Designing a nanobody against a DUF4258 protein

The target is a DUF4258 domain-containing protein from Micromonosporaceae, and the sequence used may be just one domain of it.

Target sequence: MPYRWLQIAFGVIATRGIEPHEVIQVLSSGHRRIVPAHTPEGIPLRSIWGRTATGRALIVVVRPVEGFDSVIIGARELSATQGEEFEAWENGR

Starting nanobody: QVQLQESGGGLVQPGGSLRLSCAASGSTSGIELIGWYRQVPGKERELVATIFRNGNTFFADSARGRFTISRGNAKNTVYLQMNNLKPEDTAVYYCWSDKSGLWLSTTWGQGTQVTVSS

The site combines a helical stretch of the target (Q7, I8, G11, V12, T15, R16), strand residues including T39, V61 and I73 to R76, and loop residues L6, P40 and E41. Numbering is sequential along each chain and follows no antibody scheme. All structures and binding outcomes here are computed, not measured.

Problem: What does W103→F do in the nanobody's CDR3?

Solution: Predicted binding is reduced. Both rings rest against target I73, so the contacts alone do not explain the loss. Tryptophan's broader ring may cover more nonpolar surface.

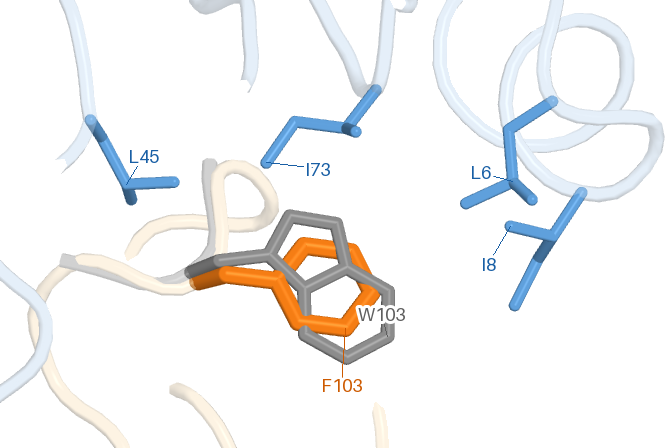
W103→F near target L6, I8, L45 and I73, with the old side chain gray, the new one orange and target residues blue. Throughout, dashed lines are the polar contacts of just the one model drawn; the description keeps to bonds found in a majority of the models.

Problem: How does the neighbouring change L102→E fare?

Solution: It brings a large predicted loss. The leucine lies against target I59, V61, G74, A75 and R76, whereas the mutant cannot be placed reliably. Burying a charge on this mostly nonpolar patch is probably costly, even with an arginine nearby.

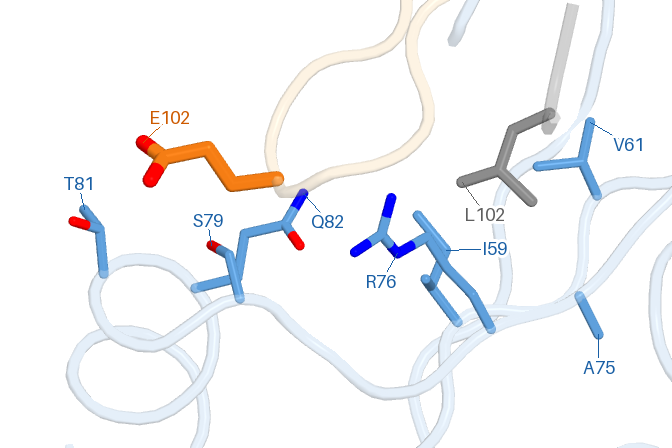
L102→E, overlaid on the earlier pose, near target I59, V61, A75 and R76.

Problem: What follows from S105→R, also in CDR3?

Solution: Predicted binding is essentially unchanged, and serine stays. Either side chain only grazes target P40, suggesting a peripheral position. A new contact between binder W103 and target I8 brings no evident benefit.

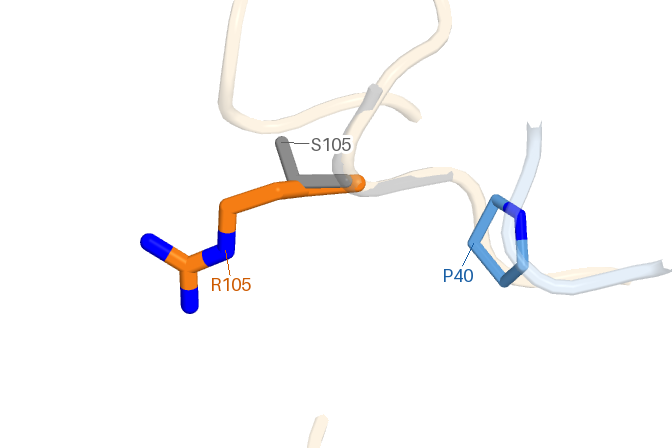
S105→R beside target P40.

Problem: What happens when F52→R in CDR2 is paired with S105→A?

Solution: The mutant comes out far behind in the prediction, with no dependable binding position. F52 covers target G11, V12 and T15, while S105 hardly reaches the target. Losing the ring is the likelier cause, but the two changes are not separated.

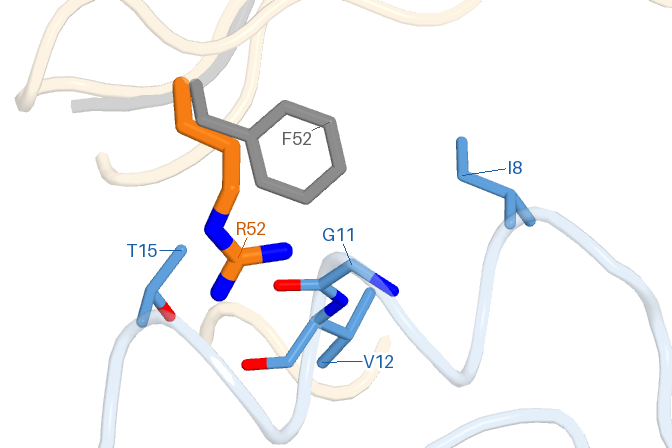
F52→R, overlaid on the earlier pose, near target I8, G11, V12 and T15.

Problem: What about F52→G alone?

Solution: Predicted binding is much weaker, and the placement is again uncertain. Target G11 has no side chain, leaving room on the helix for a flat ring. A glycine in the binder presumably leaves that surface uncovered.

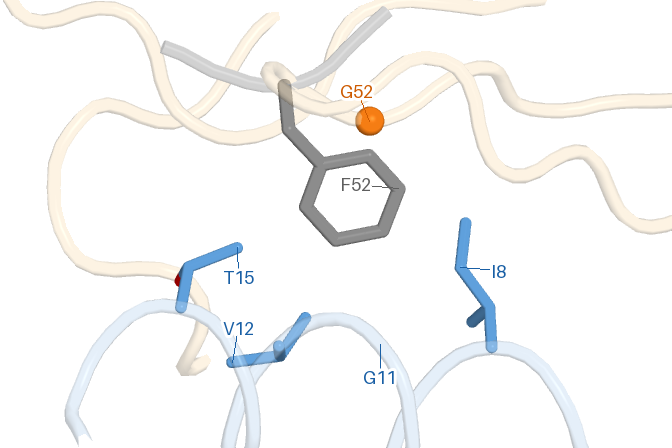
F52→G facing target I8, G11, V12 and T15.

Problem: How does L102→D affect the design?

Solution: It is predicted to impair binding severely. No reliable arrangement replaces leucine's contacts around target V61 and A75. Aspartate resembles leucine in size, which points to its charge as the difficulty.

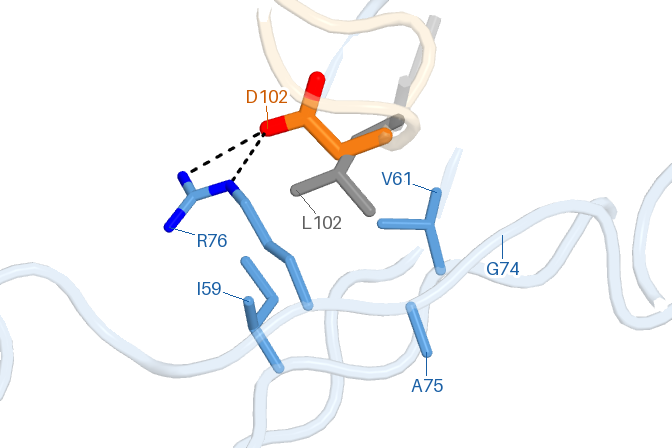
L102→D near target I59, V61, G74, A75 and R76.

Problem: And L102→F?

Solution: This gives a large predicted loss, with no trustworthy model of the complex. Nonpolar character is apparently not enough: a rigid ring may not fit where the branched leucine sits, between target V61 and G74 to R76.

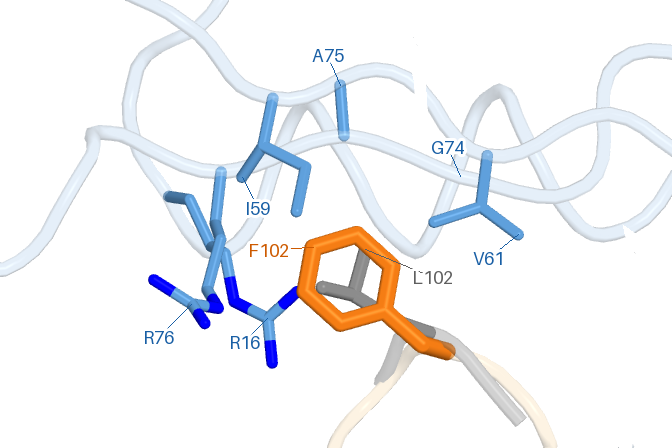
L102→F among target R16, I59, V61, G74, A75 and R76.

Problem: What is the effect of W103→G?

Solution: Predicted binding is sharply reduced. The side chain that meets target I73 is gone, and the nanobody's position becomes uncertain. Together with the milder loss for phenylalanine, this suggests that aromatic bulk matters here.

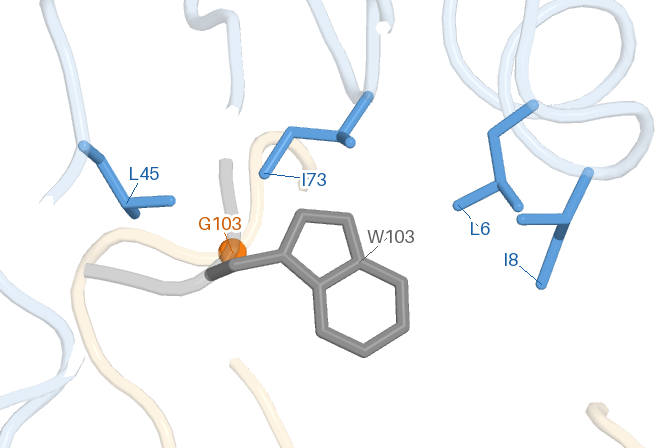
W103→G, overlaid on the earlier pose, near target L6, I8, L45 and I73.

Problem: How do F58→Y in CDR2 and S100→Y in CDR3 perform together?

Solution: The pair comes out behind in the prediction. Y58 keeps phenylalanine's contacts with target Q7 and I8. Y100 only brushes target V12 and R76, much as serine brushes R16 and R76. Binder W103 reaches target L6, while binder T50 leaves target I8. Neither change can be blamed individually.

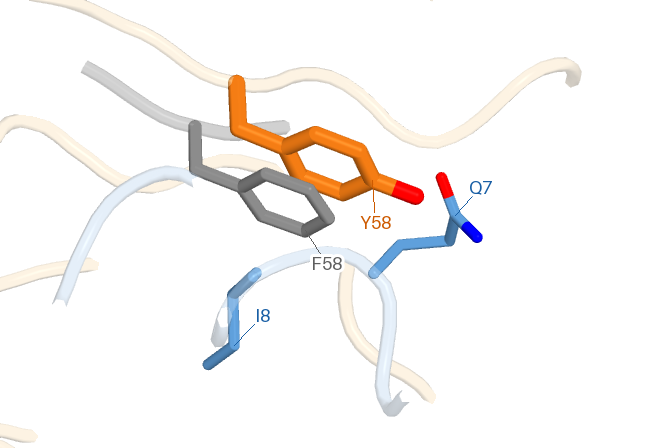
F58→Y beside target Q7 and I8.

Problem: What does S100→E do?

Solution: Predicted binding is improved, and this mutant becomes the best design so far. Where serine hardly touches the target, glutamate lies along R76 and forms a salt bridge with it, while its backbone hydrogen-bonds to target R16. The charge pairing plausibly drives the gain.

Elsewhere, binder L33 gains target I8, and binder W103 gains target L6 and L45. Binder E32 loses its salt bridge to target R16, and binder L102 loses touch with target I59.

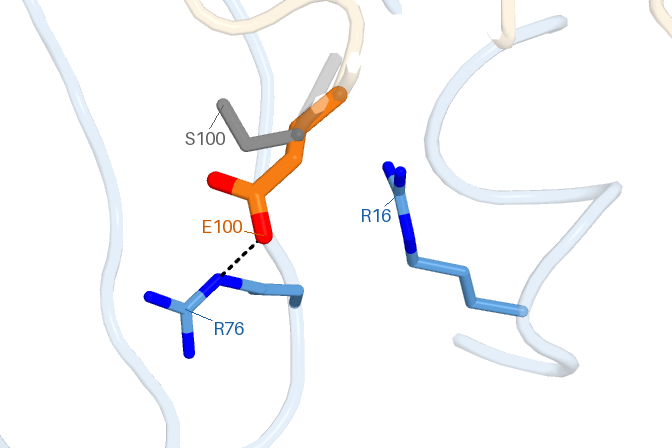
S100→E with target R16 and R76.

Problem: With E100 in place, what comes of T106→Y in CDR3?

Solution: The result is a predicted gain, so Y106 joins the best design so far. Threonine only skims target P40 and E41. Tyrosine lies against T39, P40 and E41 and hydrogen-bonds to T39 and E41. A long ring with a polar tip seems suited to this partly polar edge, although binder L33 loses target V12.

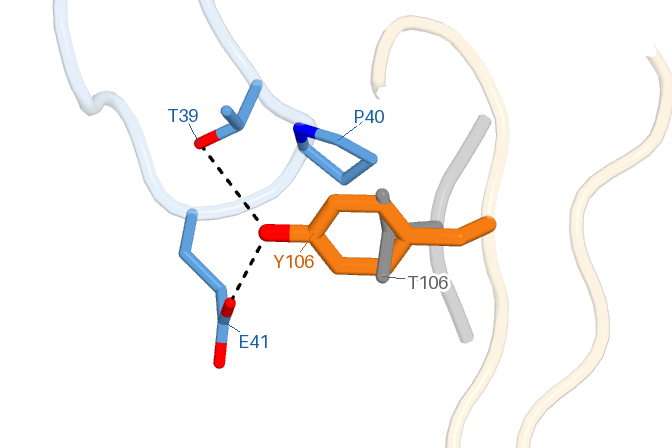
T106→Y with target T39, P40 and E41.

Problem: How does Y106→P compare?

Solution: It falls far behind in the prediction and has no reliable placement. Proline cannot reproduce tyrosine's reach or hydrogen bonds to target T39 and E41. Since threonine is tolerated with little contact, proline may also distort the CDR3 backbone.

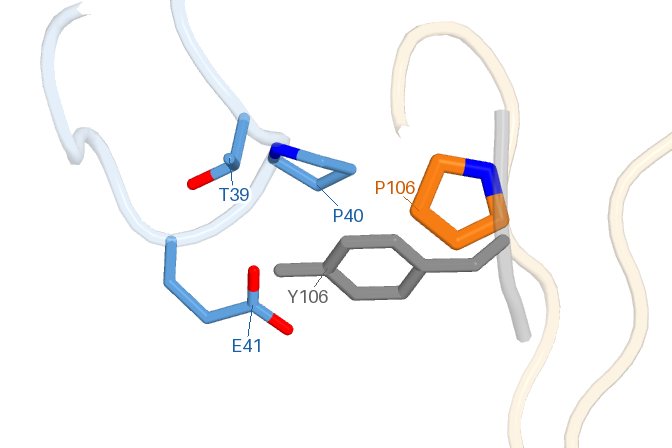
Y106→P near target T39, P40 and E41.

Problem: What results from G101→L in CDR3?

Solution: Predicted binding is much weaker. Glycine only just reaches target V12 and I73, whereas leucine presses against V12 and R16. Binder E32 and L102 regain their links to target R16 and I59, respectively, and binder W103 hydrogen-bonds to the backbone of target I73.

However, binder L33 and F52 lose target I8, and the E100 backbone loses its bond to target R16. The contacts do not readily explain so large a loss, but the loop may need glycine's small size or flexibility.

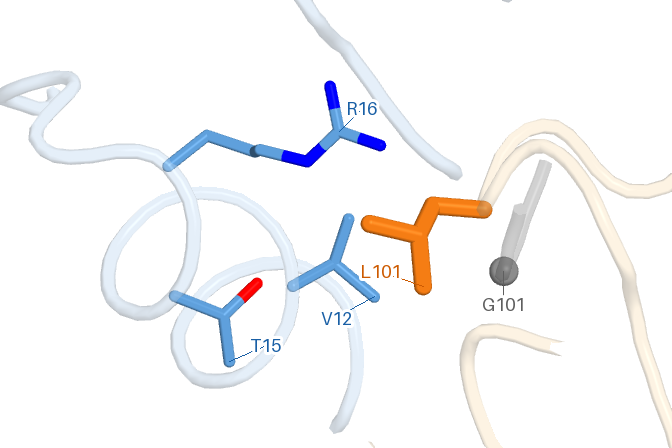
G101→L near target V12, T15 and R16.

Problem: What does the uncharged change L102→N do?

Solution: Predicted binding drops steeply. Leucine's contacts with target V61 and G74 to R76 give way to an uncertain arrangement. Taken together, the changes here suggest that the patch needs both nonpolar character and leucine's shape.

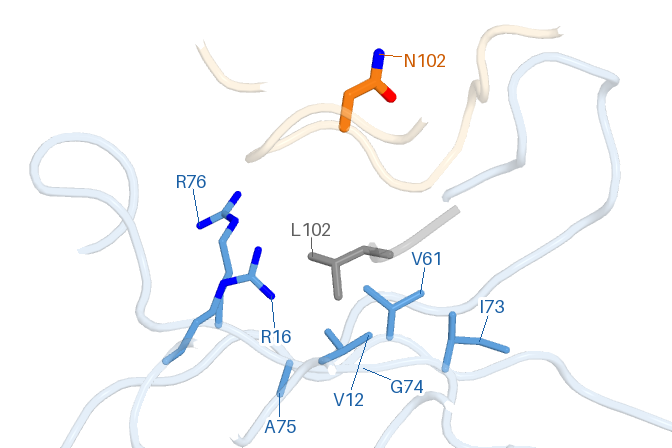
L102→N, overlaid on the earlier pose, near target V61, I73, G74, A75 and R76.

Problem: How does F58→I turn out?

Solution: It is predicted to impair binding. Isoleucine still meets target Q7 and I8, and the backbone of binder F59 gains a hydrogen bond to Q7, but binder L33 and F52 lose I8. Phenylalanine may seat the neighbouring residues better on the helix.

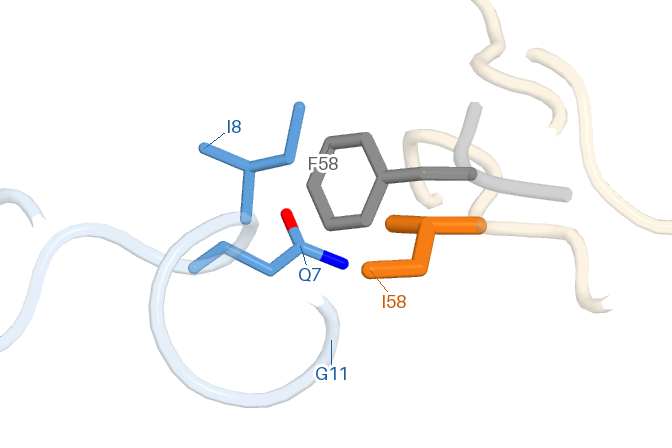
F58→I beside target Q7, I8 and G11.

Problem: What happens with E32→M in CDR1 plus F52→Y?

Solution: The mutant comes out ahead in the prediction, and both changes are kept. M32 gives up glutamate's hydrogen bond to target T15 but spreads across V12, T15 and R16. Y52 stays on target I8, G11 and V12, leaves T15, and adds a hydrogen bond to the I8 backbone. Either change, or both, could account for the gain.

Binder L33 shifts from target I8 to V12, binder T50 loses I8, and binder W108 loses its hydrogen bond to target E41. Binder R53 reaches target T15 but nears the like-charged R16.

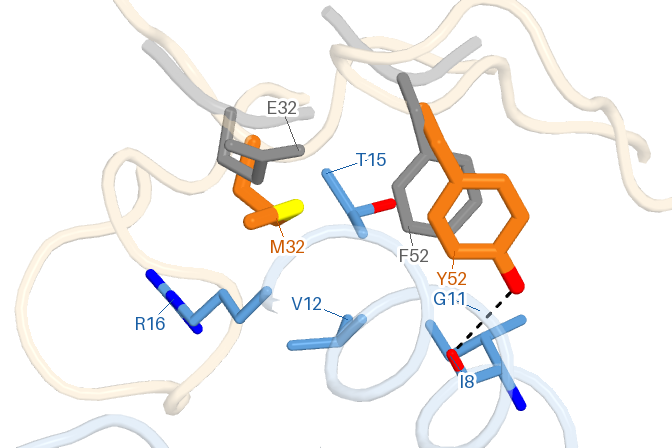
F52→Y and E32→M with target I8, G11, V12, T15 and R16.

The best design overall carries S100→E, T106→Y, E32→M and F52→Y. Its predicted binding is much stronger than that of the starting nanobody, and its interface is modelled with confidence.

Final nanobody: QVQLQESGGGLVQPGGSLRLSCAASGSTSGIMLIGWYRQVPGKERELVATIYRNGNTFFADSARGRFTISRGNAKNTVYLQMNNLKPEDTAVYYCWSDKEGLWLSYTWGQGTQVTVSS

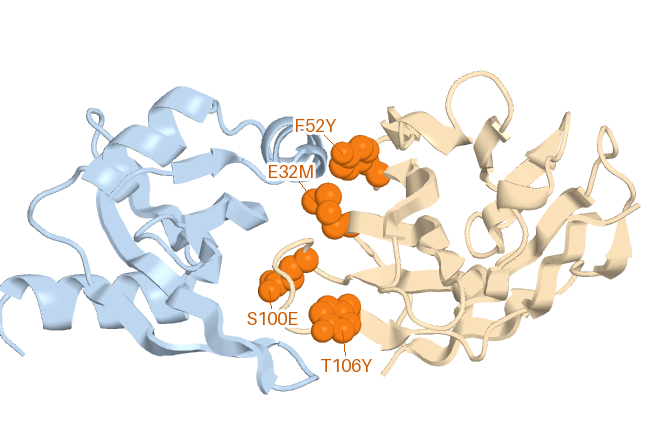
The final complex, with the target pale blue, the binder pale orange and side chains that differ from the start as orange spheres.

Against this target, the predictions favor a nonpolar core in CDR3: leucine at binder 102 against target V61 and G74 to R76, and tryptophan at 103 against target I73 and its neighbours. Around that core, they favor glutamate at 100 to pair with target R76, glycine at 101, and tyrosine at 106 to bond with target T39 and E41. On the target helix, they favor aromatic rings at binder 52 and 58, with Y52 and M32 supported only as a pair.

The predictions argue against acidic, polar or aromatic replacements at 102, smaller side chains at 103, removing the ring at 52 or 58, leucine at 101 and proline at 106.